The target is a DUF4276 domain-containing protein from Spirosomataceae.

Target sequence: MGFICEGDVEKALIESPNFQNLLQRFEIECVKPIINAEGNGNLLPHNIQRHRDNLKDNNAEIVLIITDLDNSTSITSVKNRISPLVDEILIVSVKQVEAWFLADSITMSIICEPEYFFEFPENEVNPFETIRRELLRITGRGYGRYAKLKFADNFIRNGFSIENAANHPNCPSAKYFINKLQSLSRTHS

Starting minibinder: MSLADRIKTRQDQQLLARVRAAQRRVRDLLRHGDLSERERNRYEVQLRFLLQEADEVRDRIRARAR

The predicted pose of the binder on its target:
């Protein structure tokens, strides 16, 4: 499987030990390089083709594209804009990738406070800012707004996983991601 | 395409129609309903689950057509 990421945080999540171990458990080989497209515009059909070609040249059988919803678009609008091929998988974090951090109650409980639970992570307009405010309120720690990658690295180090996020009752985008990976792991079903 | 695959595709087409009808009902509640904030949040999440179900059903139909 080859990966095309919108940005640094998505790439860091795919590269993380917990995600790589998940791929191994599903017997999915991660094709290198894990591509950072460096922005939404570079995921458009004309701009994404070079990334597909690079991954196919490295023996990728399936391409997974990972991006976010952004406040001004619907999931359908993102799908229409990117126009993934029939054999490609599109994963859209709702409304930003940091909603998955907020949905990971295990990791939030380590970083913030025991038994932490945020009921509707995907309804937060800016989940990065929501987590930053919660951390400041509860622990007195602050992160700057420009520190998204460092923030993501902190969650990864504390055991963030997409599986933990998918266990949240109200995080459909994380559940979808797991379900798509599981559907490809048919050799163990 | 086998007979079994044609039957499954017809069943999935019927399911897709039911899922789309559920989406319309939830959208109508979100637009016109007298909802608390928590009820609104729950229906927004439900709509996202329904969108995913429709996508999964369409993918099954497409996979059988190949």
């Amino acid at each position: 499987m080859g990966f095309i990421c919108e940005g640094d945080v998505e790439k860091a999540l795919i590269e993380s030990p917990n995600f790589q171990n998940l791929l191994q458990r599903f017997e999915i080989e991660c094709v290198k390089p894990i591509i950072n497209a460096e922005g939404n515009g570079n995921l458009l059909p004309h701009n994404i083709q070079r990334h597909r070609d690079n991954l196919k040249d490295n023996n990728a059988e399936i391409v997974l594209i990972i991006t976010d919803l952004d406040n001004s678009t619907s999931i359908t609008s993102v799908k229409n804009r990117i126009s993934p091929l029939v054999d490609e998988i599109l994963i859209v974090s709702v409304k930003q990738v940091e909603a998955w951090f907020l949905a990971d109650s295990i990791t939030m409980s380590i970083i913030c406070e025991p038994e932490y639970f945020f009921e509707f992570p995907e309804n937060e307009v800016n989940p990065f800012e929501t987590i930053r405010r919660e951390l400041l309120r509860i622990t007195g720690r602050g992160y700057g707004r420009y520190a998204k990658l460092k923030f993501a690295d902190n969650f990864i180090r504390n055991g963030f996983s997409i599986e933990n996020a998918a266990n949240h009752p109200n995080c459909p985008s994380a559940k979808y991601f797991i379900n798509k990976l599981q559907s490809l792991s048919r050799t163990h079903s | 395409m086998s007979l079994a695959d044609r039957i499954k595709t017809r069943q999935d087409q019927q399911l897709l129609a039911r899922v789309r009808a559920a989406q319309r009902r939830v959208r109508d509640l979100l637009r016109h309903g007298d909802l608390s904030e928590r009820e609104r949040n729950r229906y927004e999440v439900q709509l996202r689950f329904l969108l995913q179900e429709a996508d999964e059903v369409r993918d099954r139909i497409r996979a059988r057509a190949r």

Every structure and binding effect here is a model's prediction, plausible but unmeasured.

## Step 1: Positions 44 and 56

Glu44→Tyr + Glu56→Asn is strongly disfavored by the calculation. Both glutamates sit on the binder's second helix, with Glu44 grazing target Asn123 and Glu56 grazing Tyr176 and Asn179. (Throughout, residues numbered above 66 are the target's.) The variant has no reliable pose, a result such faint contacts do not explain. The starting sequence remains the working design.

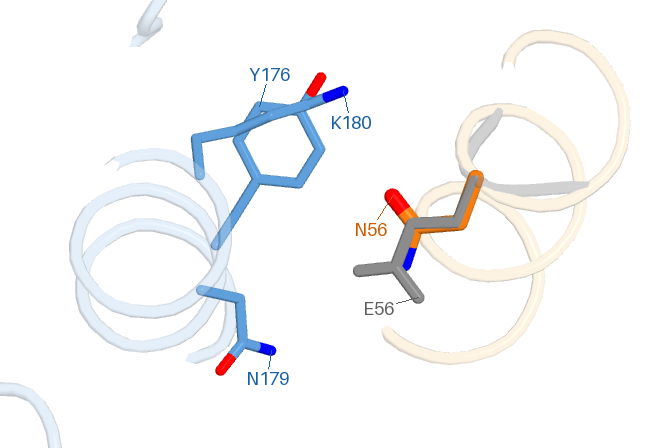
Glu56→Asn is overlaid on the earlier pose near Tyr176, Asn179 and Lys180, with the old side chain gray, the new orange and target residues blue. Each close-up shows one of several predicted models, with close polar atoms joined by dashes; the text follows the consensus of the predictions, so the two can differ.

## Step 2: Positions 48 and 56

Arg48→His + Glu56→Val ranks far worse. Binder Arg48 lies against target Val94 and Pro172, forms a salt bridge with Glu122 and hydrogen-bonds to Asn123. Shorter and mostly neutral, histidine probably cannot span these partners, though valine, a poor helix former, may also contribute. The placement becomes uncertain, and both swaps are dropped.

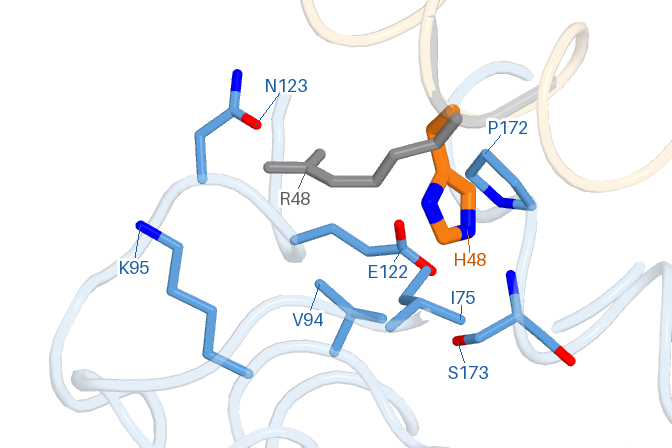
Arg48→His is overlaid on the earlier pose near Val94, Glu122, Asn123 and Pro172.

## Step 3: Positions 49, 55 and 59

For Phe49→Met + Asp55→Asn + Asp59→Asn, the predicted effect is sharply negative. Binder Phe49 rests on target Pro172, while Asp55 and Asp59 pair with Lys79 and Lys180, respectively. Asparagine keeps aspartate's size but lacks its charge, and methionine offers no flat ring. Either loss might explain why no dependable complex emerges. The working design stands.

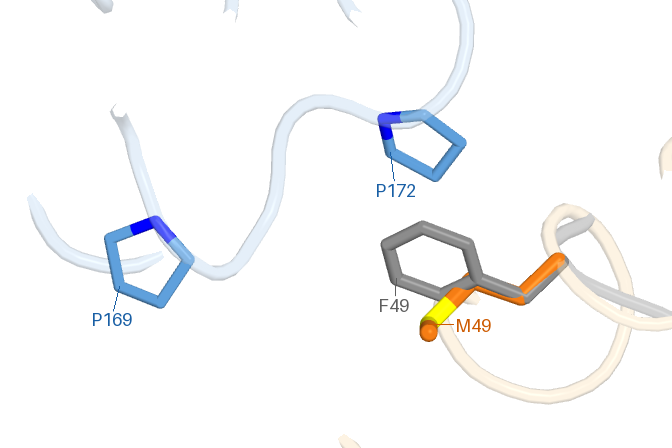
Phe49→Met is overlaid on the earlier pose beside Pro169 and Pro172.

## Step 4: Positions 38, 41 and 52

Arg38→Tyr + Asn41→Arg + Gln52→Asn underperforms badly in silico and is discarded. Binder Arg38 pairs with target Glu119, Asn41 hydrogen-bonds to Asn123, and Gln52 reaches the backbone of Pro172. The swaps remove a charge, lengthen a compact polar group and shorten another. With no trustworthy pose, their effects cannot be separated.

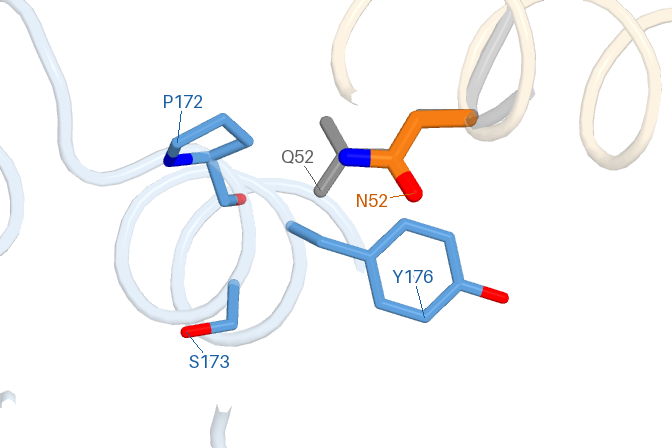
Gln52→Asn is overlaid on the earlier pose near Pro172, Ser173 and Tyr176.

## Step 5: Positions 38, 49 and 55

Arg38→Lys + Phe49→Leu + Asp55→Asn scores far below the working design, which stays. Lysine remains positive and leucine hydrophobic, yet the model cannot settle on a placement. As in step 3, the binder gives up both its ring against target Pro172 and Asp55's charge opposite Lys79, suggesting that at least one matters.

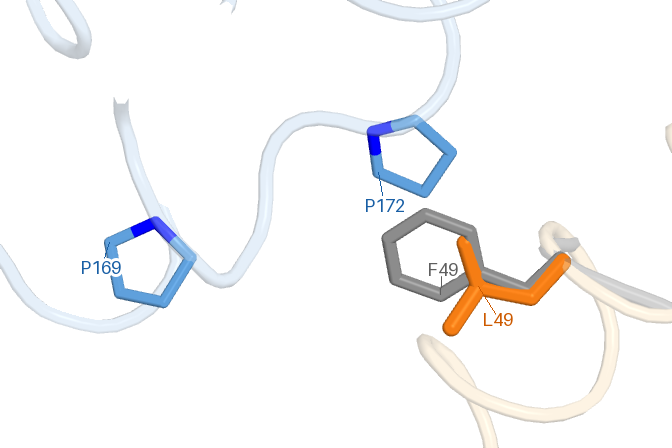
Phe49→Leu is overlaid on the earlier pose next to Pro169 and Pro172.

## Step 6: Positions 38 and 42

The calculation heavily disfavors Arg38→Gln + Arg42→Tyr. Both binder arginines lean on target Phe120, and Arg38 also pairs with Glu119. Neutral replacements cannot supply that salt bridge and may suit this acidic neighborhood less well. The pose is unresolved, so both arginines stay.

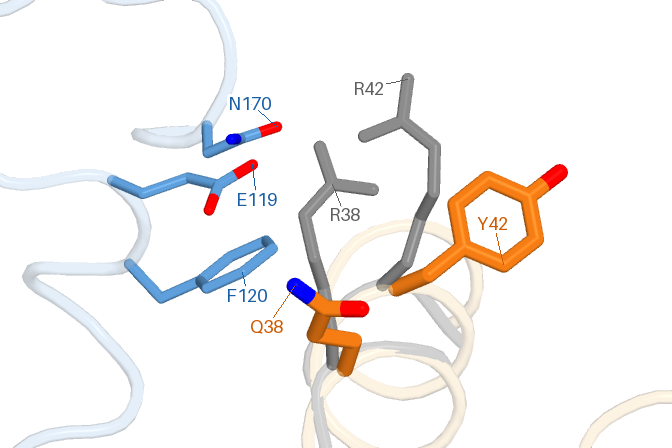
Arg38→Gln and Arg42→Tyr are overlaid on the earlier pose near Glu119, Phe120 and Asn170.

## Step 7: Positions 52, 55 and 56

Gln52→Leu + Asp55→Gln + Glu56→His ranks much worse and is set aside. Leucine cannot reproduce Gln52's hydrogen bond to the target backbone, and the other swaps remove negative charge near target Lys79 and Lys180. Weaker electrostatic attraction is a possible cause, but there is no credible pose to inspect.

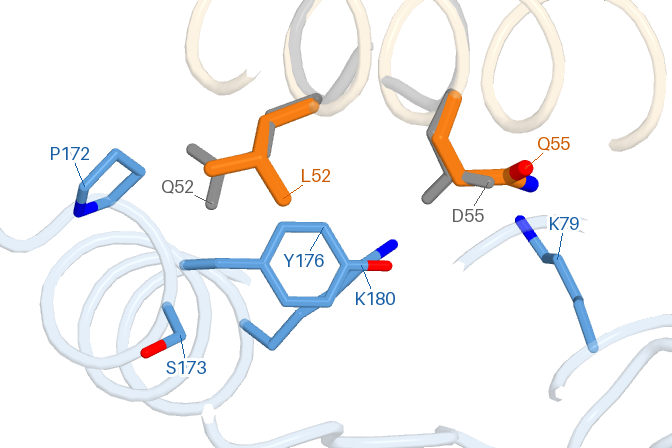
Gln52→Leu and Asp55→Gln are overlaid on the earlier pose near Lys79, Pro172, Tyr176 and Lys180.

## Step 8: Positions 29 and 52

Leu29→Ala + Gln52→Tyr outperforms the working design in silico and replaces it. Position 29, on the binder's first helix, has no lasting target contact before or after. Tyr52 gives up glutamine's hydrogen bond to Pro172 but keeps packing against Pro172 and Tyr176, and extends to Ile75 and Ser173. Binder Arg38 and Glu56 also settle against Glu119 and Tyr176, respectively. A broad ring plausibly suits this largely nonpolar patch, although neither swap is tested alone.

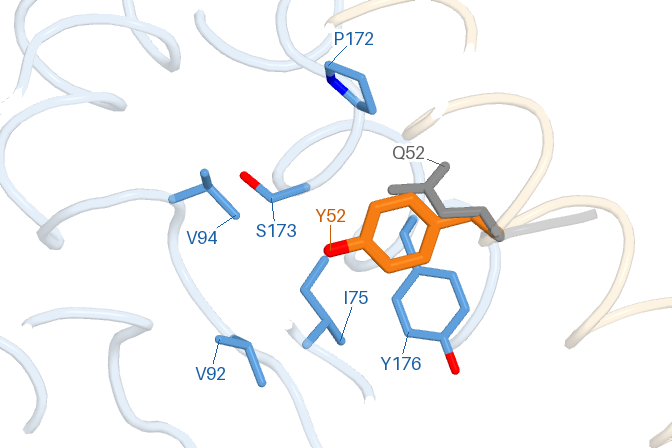
Gln52→Tyr is shown among Ile75, Val92, Val94, Pro172, Ser173 and Tyr176.

## Step 9: Positions 49 and 52

The predicted effect of Phe49→Ser + Tyr52→Gly is strongly negative. In the working design, both rings touch target Pro172, with Phe49 also reaching Lys175. Serine and glycine offer little packing surface, and glycine tends to destabilize helices. The variant finds no convincing placement, and the rings are retained.

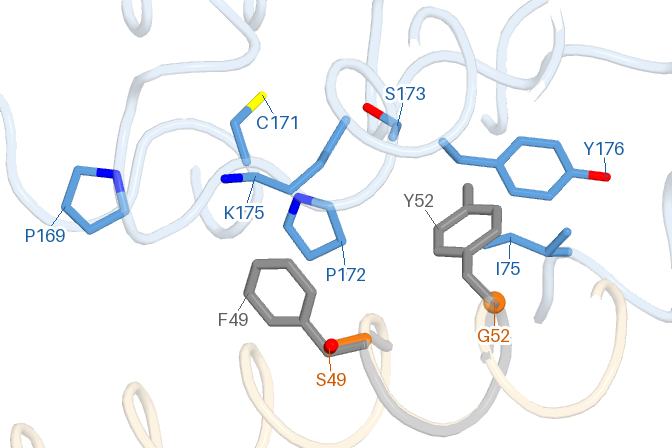
Phe49→Ser and Tyr52→Gly are overlaid on the earlier pose near Ile75, Pro172, Lys175 and Tyr176.

## Step 10: Positions 38, 44 and 49

Arg38→Lys + Glu44→Arg + Phe49→Met scores far lower and is not kept. Binder Lys38 preserves the salt bridge to target Glu119 but packs against it less, and position 44 still only brushes Asn123. Met49 holds Pro172 but loses Lys175, while Glu56 slips off Tyr176. Thinner packing may contribute, but these modest changes do not fully explain so large a drop.

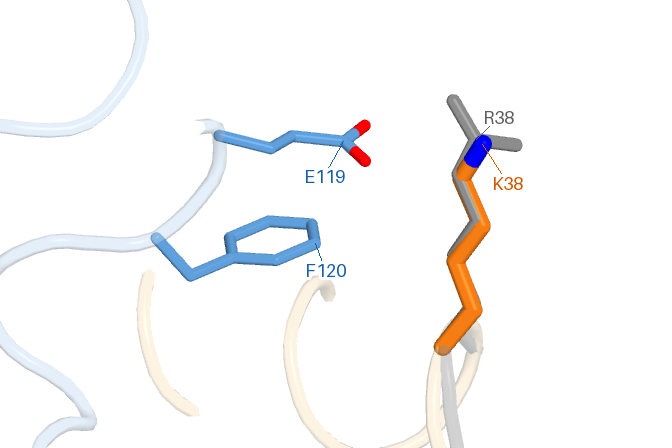
Arg38→Lys is shown beside Glu119 and Phe120.

## Step 11: Positions 41, 42 and 48

Asn41→Asp + Arg42→Leu + Arg48→Leu is strongly disfavored by the calculation, leaving the working design unchanged. Binder Asn41 and Arg42 touch target Phe120, and Arg48 pairs with Glu122. Adding an acid while removing positive charges may be unwelcome near Glu119 and Glu122, and leucine may be too small to compensate through packing. No clear pose emerges to check this.

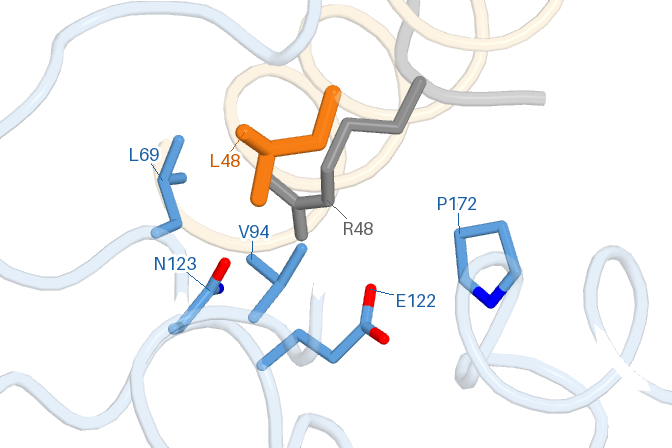
Arg48→Leu is shown with Leu69, Val94, Glu122, Asn123 and Pro172.

## Step 12: Positions 44, 49 and 51

Glu44→Arg + Phe49→Lys + Leu51→Gln ranks worse and is dropped. Binder Arg44 remains peripheral. Lys49 keeps target Pro172 and hydrogen-bonds to the backbone of Pro169, but leaves Lys175. Gln51 trades packing on Ile75 for a hydrogen bond to Thr76. Meanwhile, Asp55 loses its bonds to Lys79 and Tyr176. The new polar contacts apparently do not repay these losses.

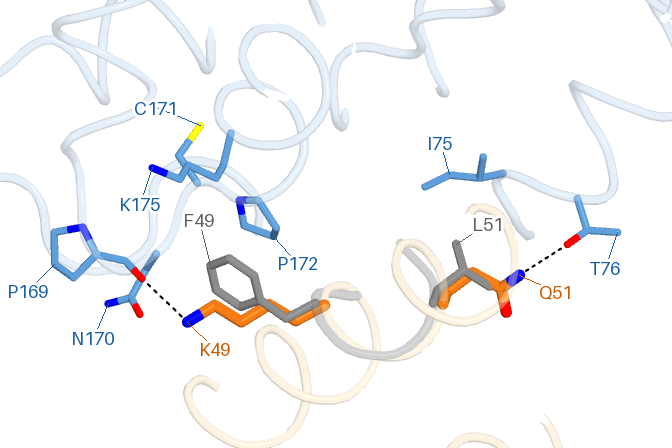
Phe49→Lys and Leu51→Gln are shown with Ile75, Thr76, Pro169, Pro172 and Lys175.

## Step 13: Positions 41, 51 and 56

Asn41→Gln + Leu51→Glu + Glu56→Asp scores above the working design, and all three swaps carry forward. Binder Gln41 retains target Phe120 and a backbone hydrogen bond with Asn123, though not asparagine's other bonding to that residue. Unlike Gln51 in step 12, Glu51 stays against Ile75. It also reaches Ser74 and hydrogen-bonds to Thr76 and the backbones of Ile75 and Thr76. Carboxylates suit exposed backbone NH groups, which may help here. Asp56 exchanges packing on Tyr176 for a salt bridge with Lys180, another possible contributor.

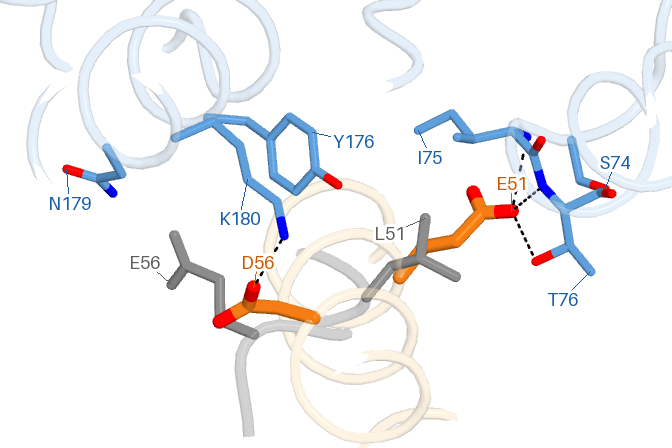
Leu51→Glu and Glu56→Asp are shown with Ser74, Ile75, Thr76, Tyr176 and Lys180.

## Step 14: Positions 48, 52 and 56

For Arg48→Trp + Tyr52→Phe + Asp56→Tyr, the predicted effect is positive, making this the working design. Binder Trp48 gives up target Glu122, Asn123 and Pro172, keeps Val94, and reaches Leu69 and Ser74. Phe52 loses a hydrogen bond that tyrosine was making to the backbone of Val92 but adds packing on Val94. Tyr56 replaces its predecessor's salt bridge with packing along Tyr176, Asn179 and Lys180.

Nearby, Phe49 gains Asn170 and Asp55 packs against Tyr176, while Val45 leaves Pro172. Together, the rings seem to cover enough surface to outweigh the lost polar bonds. Tryptophan's size may matter, since histidine and leucine at 48 both appear in unfavorable variants.

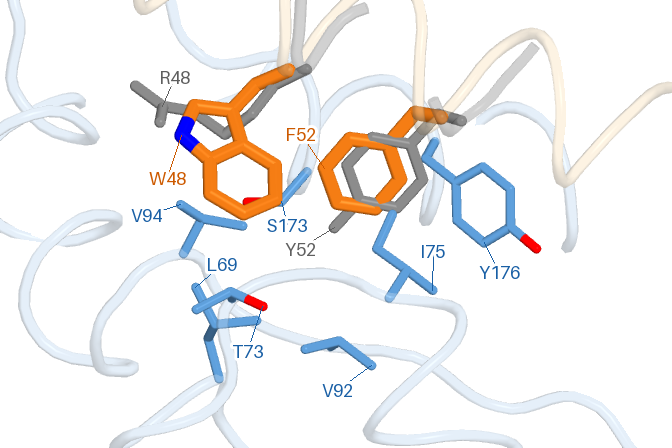
Arg48→Trp and Tyr52→Phe are shown with Leu69, Ile75, Val92, Val94 and Tyr176.

## Step 15: Positions 38, 49 and 52

Arg38→His + Phe49→Arg + Phe52→Ala underperforms by a wide margin in silico and is discarded. Histidine is unlikely to hold the salt bridge with target Glu119, arginine brings positive charge near Lys175, and alanine cannot cover the patch between Ile75 and Tyr176. As in step 9, losing both rings coincides with an uncertain pose.

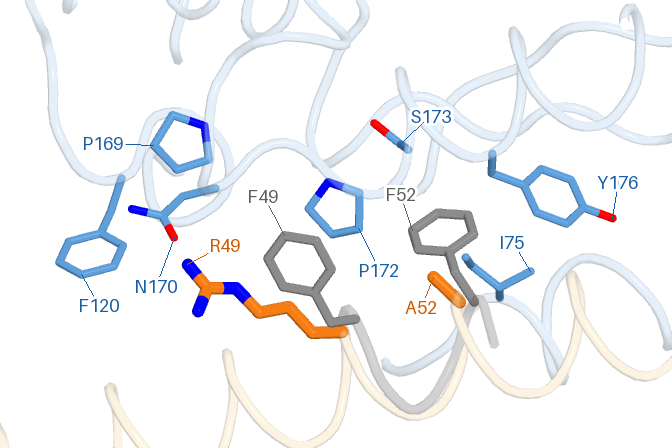
Phe49→Arg and Phe52→Ala are overlaid on the earlier pose near Ile75, Asn170, Pro172 and Tyr176.

## What the target asks of a binder

The best design comes from step 14 and ranks far above the start, with a confidently predicted interface.

Final sequence: MSLADRIKTRQDQQLLARVRAAQRRVRDALRHGDLSERERQRYEVQLWFLEFEADYVRDRIRARAR

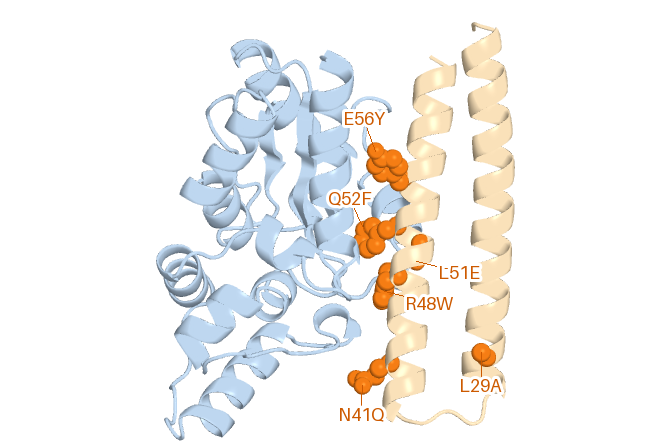
The final complex shows the target in pale blue, the binder in pale orange and side chains that differ from the start as orange spheres.

The predictions favor an aromatic center on the binder's second helix. Trp48 covers target Leu69 and Val94, Phe49 lies on Pro172 and Lys175, Phe52 spans Ile75, Val94, Pro172 and Tyr176, and Tyr56 follows Tyr176 to Lys180.

Around it, they favor complementary polar groups. At one end, binder Arg38 pairs with target Glu119, while Gln41, Arg42 and Val45 rest on Phe120. Toward the other, Glu51 bonds to the backbone of Ile75, and Asp55 and Asp59 meet the positive patch of Lys79 and Lys180.

The calculations disfavor variants that replace Phe49 or Arg38, put a small or aliphatic residue at 52, or neutralize Asp55. Because swaps always come in groups, these preferences are inferences from recurring patterns.